Client: The target is bacterial arsenate reductase: MTCGKTREFLAQKGITAKTIIDARKERFGAEAALKLTEEVSEVIAAKGKKVVRFNLAKDKPSRDDLLAVLMGPSGNLRAPTLRKGKKLLVGFEPTAYAEVLG

The starting nanobody, numbered sequentially, is: EVQLVESGGGLVQPGGSLRLSCAASGFTISDYGMSWVRQAPGKGLEWIGRIFIGGSTIYNPSLKSLVTISRDNSKNTLYLQMNSLRAEDTATYYCARDSDIFVIEGGGLGGLAYWGQGTTVTVSS

Predicted starting complex, target first:
Amino acid sequence: MTCGKTREFLAQKGITAKTIIDARKERFGAEAALKLTEEVSEVIAAKGKKVVRFNLAKDKPSRDDLLAVLMGPSGNLRAPTLRKGKKLLVGFEPTAYAEVLG
Amino acid sequence: EVQLVESGGGLVQPGGSLRLSCAASGFTISDYGMSWVRQAPGKGLEWIGRIFIGGSTIYNPSLKSLVTISRDNSKNTLYLQMNSLRAEDTATYYCARDSDIFVIEGGGLGGLAYWGQGTTVTVSS
């Protein structure tokens, strides 16, 4: 339950979030996910036990490179996905979470 | 001080249209994702849609044909246009700003840190 781990991590840091019950994550498809990357300078994605990092200005990943780390098997944005400032954390990875959230 | 003030609610007949406004102060609305949320009497919160920092939008699929979110950055104001209103659209409508930490997980968008007081829309003959 990686989504529950994100909420626990946020609670441990004293960070409050409200969950909006009636929205379906499955409608956060490829185009919405790419729009989210326009809000950030870095994408940090969990890949098994490893982390894939893109500095968007420096690495200039292609659309396909981005979608490969953003999208889950259903064709929707992987859950959980967290944005803090200019960093987008895709999937739950506790080392990356600790680094970005402090 | 971050403040959001919704306005434009009222009584409207079924099939009618209404535009709600959300005046923001204490921050620049184009620097944050913004959402509209509603709560019908006796029901939980229902997310309507979000406008991204870049201006793109996404919507709750069940409401997509009914609503349009826009903003006017020069007035620091967010809008919700609602059309073809039905009795079930009777609710208090809130605008909300993303927190500095924004989370997307199952069931919808999380991390809405600042909310307005709401404006009430009543759809009735």

Consultant: Every structure and binding effect discussed here is computed, not measured.

Client: What does G107M do in the binder's CDR3?

Consultant: Gly107 makes a backbone hydrogen bond with target Ala23. Predicted binding is essentially unchanged. Methionine lies against target Glu26, Arg27 and Asn76, but the backbone bond and some packing elsewhere disappear, perhaps cancelling the gain. The starting design remains the parent.

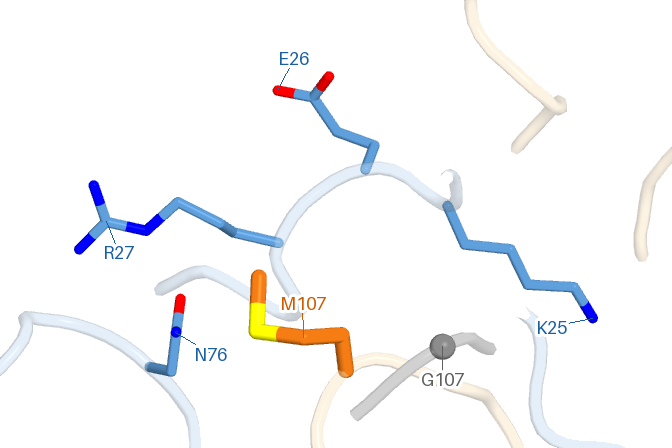
G107M near target Glu26, Arg27 and Asn76, with the old side chain gray, the new one orange and target residues blue. Each close-up shows one of several predicted models, with close polar atoms joined by dashes; some don't hold up in repeat predictions, and the text doesn't count them.

Client: And F102W?

Consultant: Phe102 rests on target Leu36 and Arg83, pairing backbones with the latter. The calculation favors this variant, which becomes the parent. Tryptophan keeps the same partners, so the contacts offer no clear explanation, though its larger ring may fill the site better.

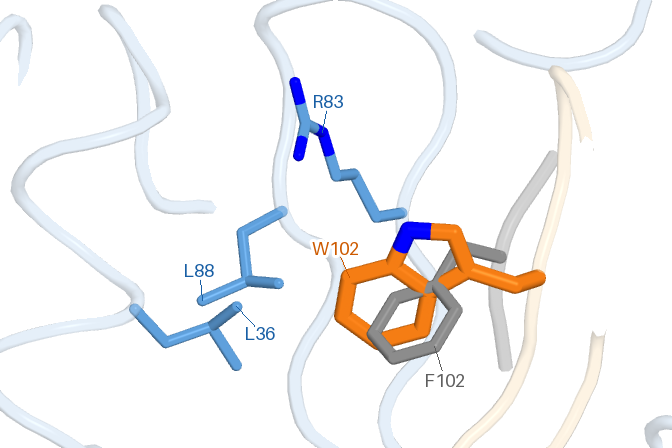
F102W beside target Leu36, Arg83 and Leu88.

Client: What about F52E with I104F?

Consultant: Phe52, in CDR2, covers target Lys35, Leu36 and Glu39; Ile104 touches target Phe28 and bonds to Thr81's backbone. This is a far poorer predicted binder, with no reliable pose. Placing an acid near Glu39 or crowding Phe28 could be responsible.

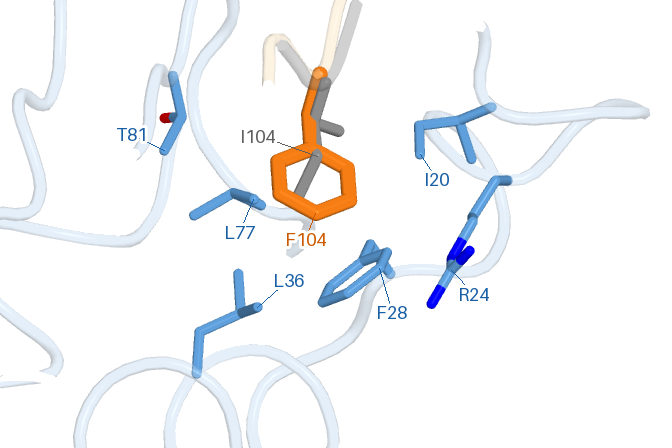
I104F among target Phe28, Leu36, Leu77 and Thr81.

Client: How does I101D fare?

Consultant: Ile101 nestles against target Ile15, Leu82 and Lys84. Aspartate is predicted to weaken binding. Its placement is uncertain, but a charge probably suits this largely nonpolar patch poorly.

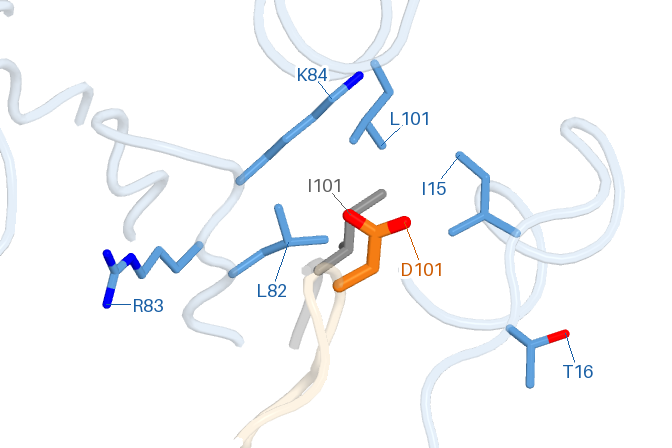
I101D overlaid near target Ile15, Leu82 and Lys84.

Client: And G107Y together with L109P?

Consultant: In this parent, Gly107 only grazes the target, while Leu109 touches target Phe28 and bonds through its backbone to Asp22. The calculation disfavors the pair, and no dependable complex emerges. Proline lacks a backbone NH and tyrosine is less flexible than glycine, so either might distort the loop.

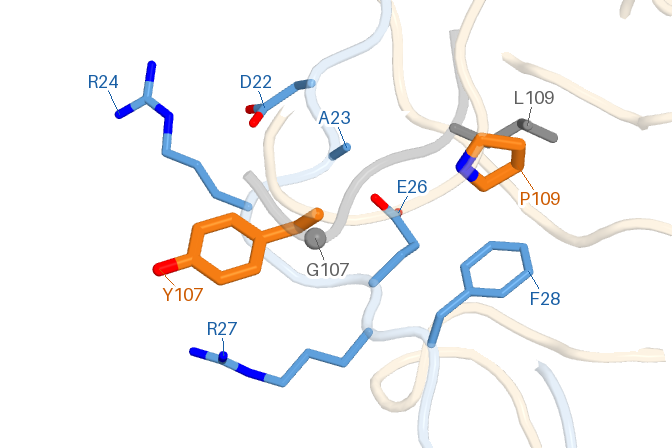
G107Y and L109P near target Asp22, Glu26 and Phe28.

Client: What happens with R50S?

Consultant: Arg50 forms a salt bridge with target Glu39, although it also sits near the target's positive Arg83. Predicted binding falls sharply. The pose is unresolved, but losing the long, charged side chain is a plausible cause.

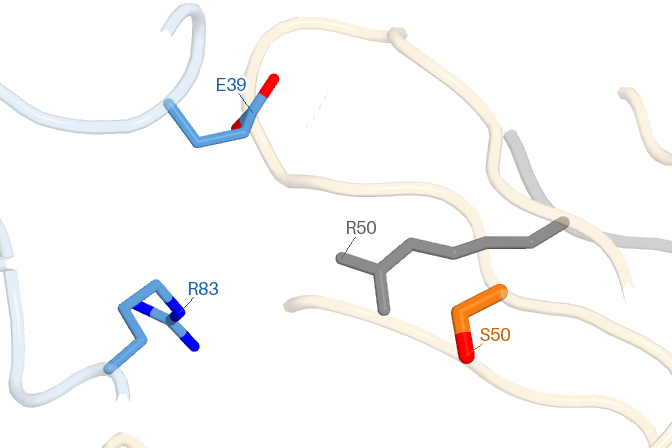
R50S beside target Glu39 and Arg83.

Client: Suppose I101E is combined with W102P?

Consultant: Ile101 occupies the target's Ile15 and Leu82 patch, and Trp102 contacts target Leu36 and Arg83. The calculation strongly disfavors this variant and cannot place it reliably. Proline cannot donate a backbone hydrogen bond, and glutamate brings charge to a greasy site; both may contribute.

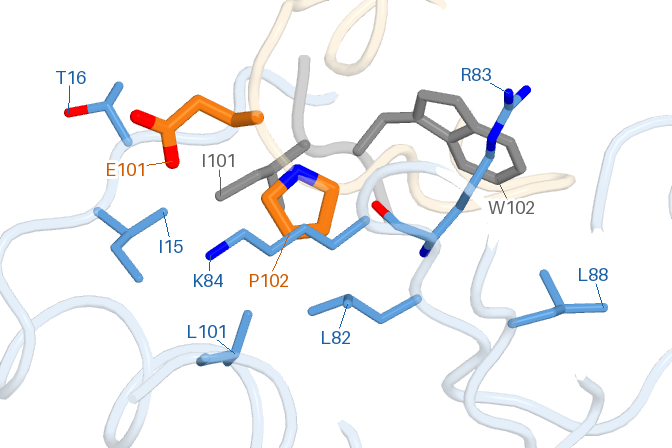
I101E and W102P overlaid near target Ile15, Leu82 and Arg83.

Client: And F52E with W102Q?

Consultant: Both original rings lean on target Leu36. Replacing them is predicted to weaken binding greatly. There is no trustworthy pose, though polar side chains would presumably cover that leucine poorly.

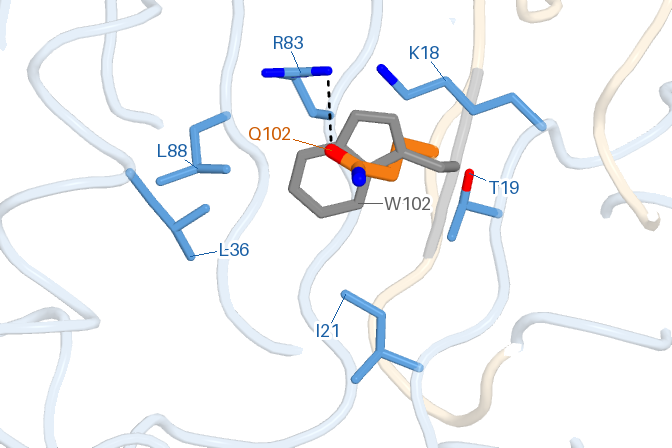
W102Q near target Ile21, Leu36 and Arg83.

Client: What of F52H plus I53W?

Consultant: Phe52 and Ile53 both touch target Glu39, with Ile53 adding a hydrogen bond from its backbone. The result is a much poorer predicted binder of uncertain geometry. Histidine may be too polar, or tryptophan too bulky.

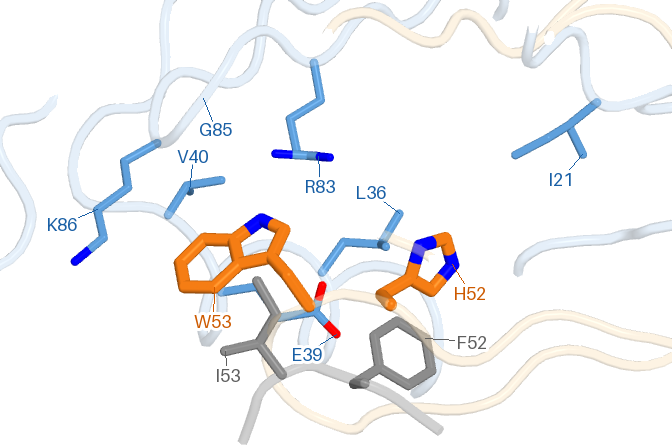
F52H and I53W around target Leu36, Glu39 and Arg83.

Client: How about I53L with L109F?

Consultant: Ile53 contacts target Glu39, and Leu109 target Asp22 and Phe28. This pair is predicted to strengthen binding, and both mutations carry forward. Leu53 preserves the Glu39 contacts, while Phe109 trades the old partners for a backbone bond with target Ile21. The loop may sit better, but neither mutation can be credited alone.

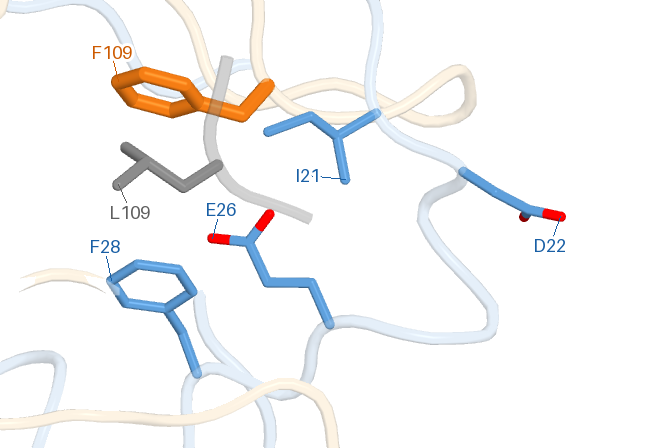
L109F near target Ile21, Asp22 and Phe28.

Client: What does D100A do?

Consultant: Asp100 only brushes target Arg83, Lys84 and Gly85. Alanine is heavily disfavored by the calculation, leaving no convincing pose. Such light contacts do not explain that; the acid might complement the nearby positive charges or support the loop's shape.

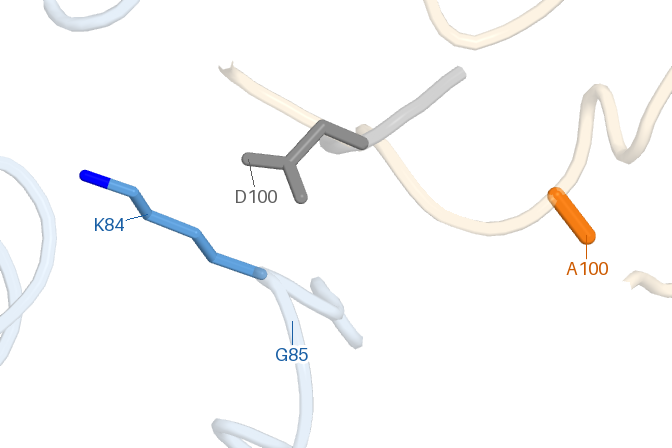
D100A overlaid near target Lys84 and Gly85.

Client: And the reversal, W102F?

Consultant: Trp102 still lies against target Leu36 and Arg83. Phenylalanine makes a poorer predicted binder. It retains those partners and the backbone bond, again suggesting that ring size matters.

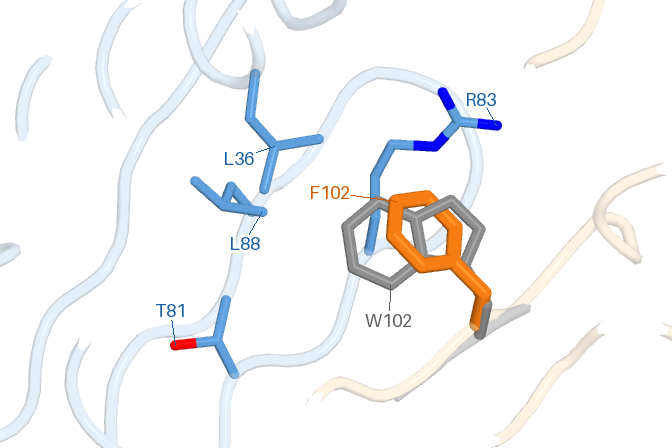
W102F beside target Leu36, Thr81 and Arg83.

Client: What if I101A accompanies W102Y?

Consultant: Here Ile101 touches target Ile15, Leu82, Lys84 and Leu101, while Trp102 pairs backbones with target Arg83. The calculation disfavors the combination. The binder shifts, Ala101 makes little contact, and Tyr102 takes over binder Ile104's backbone bond with target Thr81. Lost packing and slipped backbone pairing may outweigh tyrosine's new contacts.

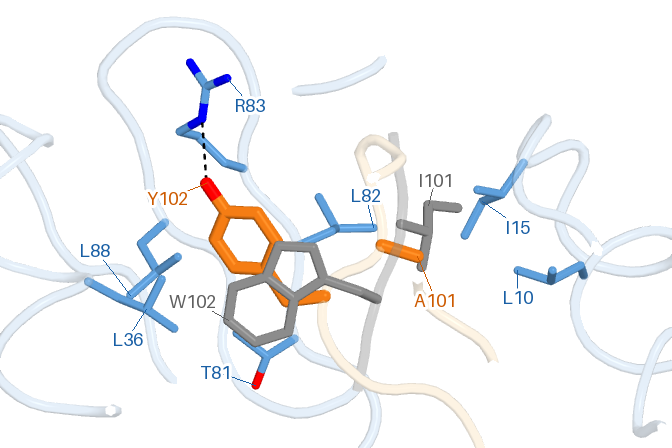
I101A and W102Y near target Leu36, Thr81, Leu82 and Arg83.

Client: What comes of W102D with V103T?

Consultant: Trp102 covers target Leu36 and Arg83, and its neighbor Val103 rests on target Leu82. This variant is a far poorer predicted binder. Its contacts cannot be assigned with confidence, but both mutations replace hydrophobic side chains with more polar ones, which probably suit those leucines less well.

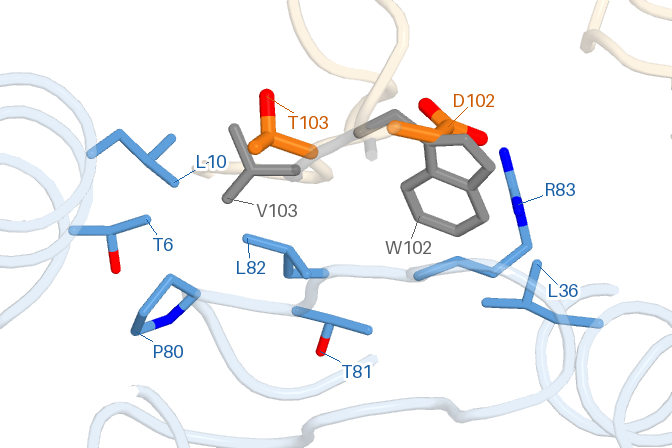
W102D and V103T near target Leu36, Leu82 and Arg83.

Client: How does E105L compare?

Consultant: Glu105 touches target Cys3 and forms a salt bridge with Arg7. The calculation has no real preference, so the parent stays. Leucine contacts target Cys3, Thr6 and Arg7, and that packing may compensate for the lost charge pair.

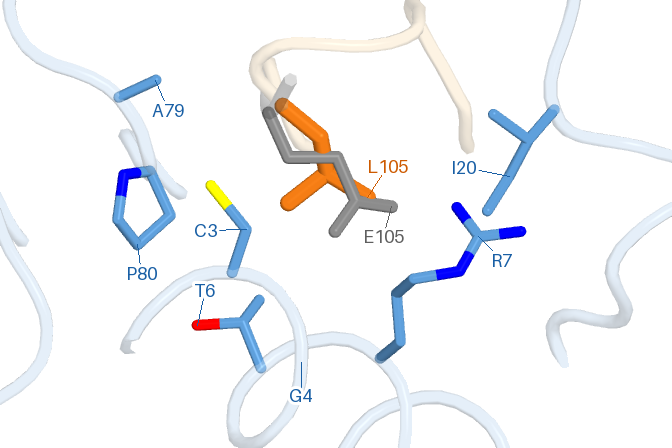
E105L beside target Cys3, Thr6 and Arg7.

Client: And L53R with L112Y?

Consultant: Leu53 contacts target Glu39, while Leu112 skims target Lys18 and Thr19. This variant is a better predicted binder and becomes the parent. Arg53 keeps Glu39 and reaches target Arg83 despite their like charges. Tyr112 rests on Thr19 and hydrogen-bonds to target Glu26. The pose shifts: binder Trp47 also bonds to Glu26, and binder Arg50 moves its salt bridge there from Glu39. That polar network may explain the pair's gain.

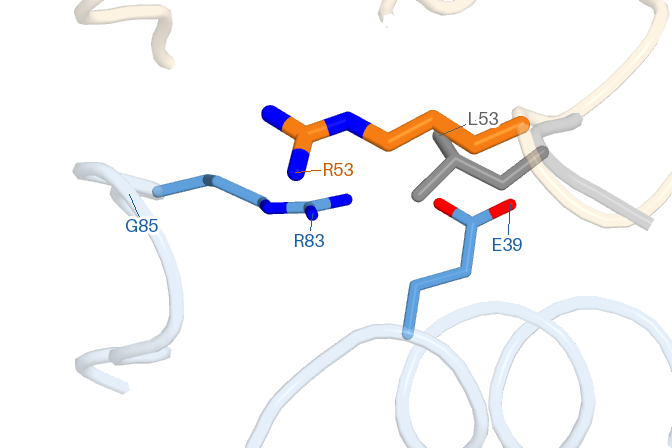
L53R near target Glu39, Arg83 and Gly85.

Client: What about R53L with G110S?

Consultant: Arg53 lies against target Glu39 and Arg83; Gly110 hardly reaches target Ile20. The calculation favors the pair, and both are kept. Leu53 holds the Glu39 contacts, Ser110 hydrogen-bonds to target Asp22's backbone, and binder Ala113 pairs backbones with target Lys18. Relief of repulsion, a better anchored loop, or both could account for it.

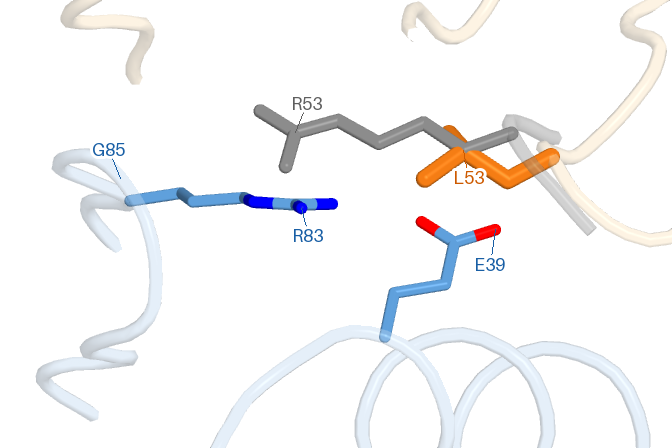
R53L near target Glu39, Arg83 and Gly85.

Client: And S56D with W102E?

Consultant: Ser56 touches target Lys35, and Trp102 now spans target Thr19, Ile21, Leu36 and Arg83. Binding is predicted to weaken markedly. In a shifted pose, Glu102 keeps the backbone bond to Arg83 but loses the ring's packing, while Asp56 still touches Lys35 and approaches the target's negative Glu38. Lost packing and charge repulsion are both plausible causes.

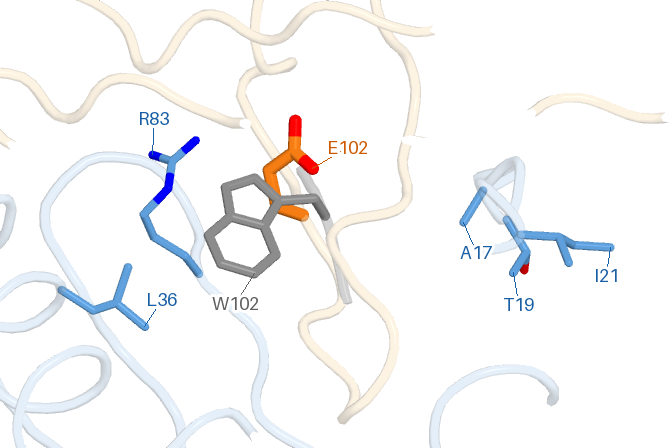
W102E among target Thr19, Ile21, Leu36 and Arg83.

Client: Which design comes out best overall?

Consultant: The one carrying I53L, F102W, L109F, G110S and L112Y. It is a far better predicted binder than the start, with moderate confidence in its modelled interface: EVQLVESGGGLVQPGGSLRLSCAASGFTISDYGMSWVRQAPGKGLEWIGRIFLGGSTIYNPSLKSLVTISRDNSKNTLYLQMNSLRAEDTATYYCARDSDIWVIEGGGFSGYAYWGQGTTVTVSS

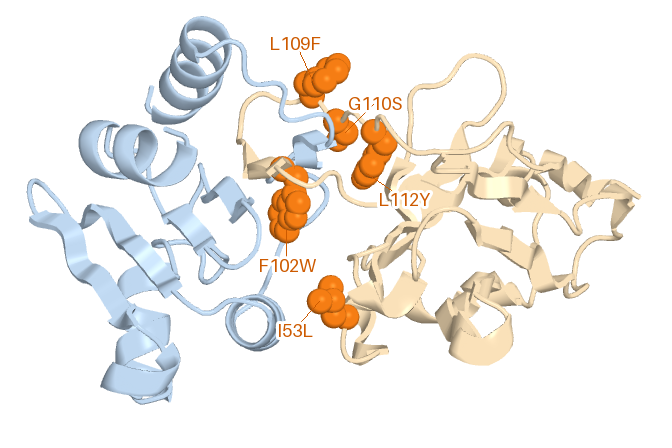
The final complex, with the target pale blue, the binder pale orange and side chains that differ from the start as orange spheres.

Client: So what does this target want from a binder?

Consultant: The predictions favor a CDR3 that pairs backbones with two target stretches, Lys18 to Ala23 and Thr81 to Arg83. Along that loop, they prefer hydrophobic Ile101 against target Leu82, and the large ring of Trp102 against target Leu36 and Arg83. Binder Asp100 appears important despite its sparse contacts, whereas position 105 accepts glutamate or leucine. The binder's Phe109, Ser110 and Tyr112 belong to favored variants, though none is assessed alone.

In CDR2, the predictions favor Arg50 paired with a target acid, and retain aromatic Phe52 and aliphatic Leu53 against the target helix bearing Leu36 and Glu39. They argue against acids at binder position 101 and against trimming Arg50 or Asp100. Variants with polar replacements at 52, nonaromatic residues at 102, or proline at 102 or 109 are also disfavored, although that evidence comes entirely from paired mutations.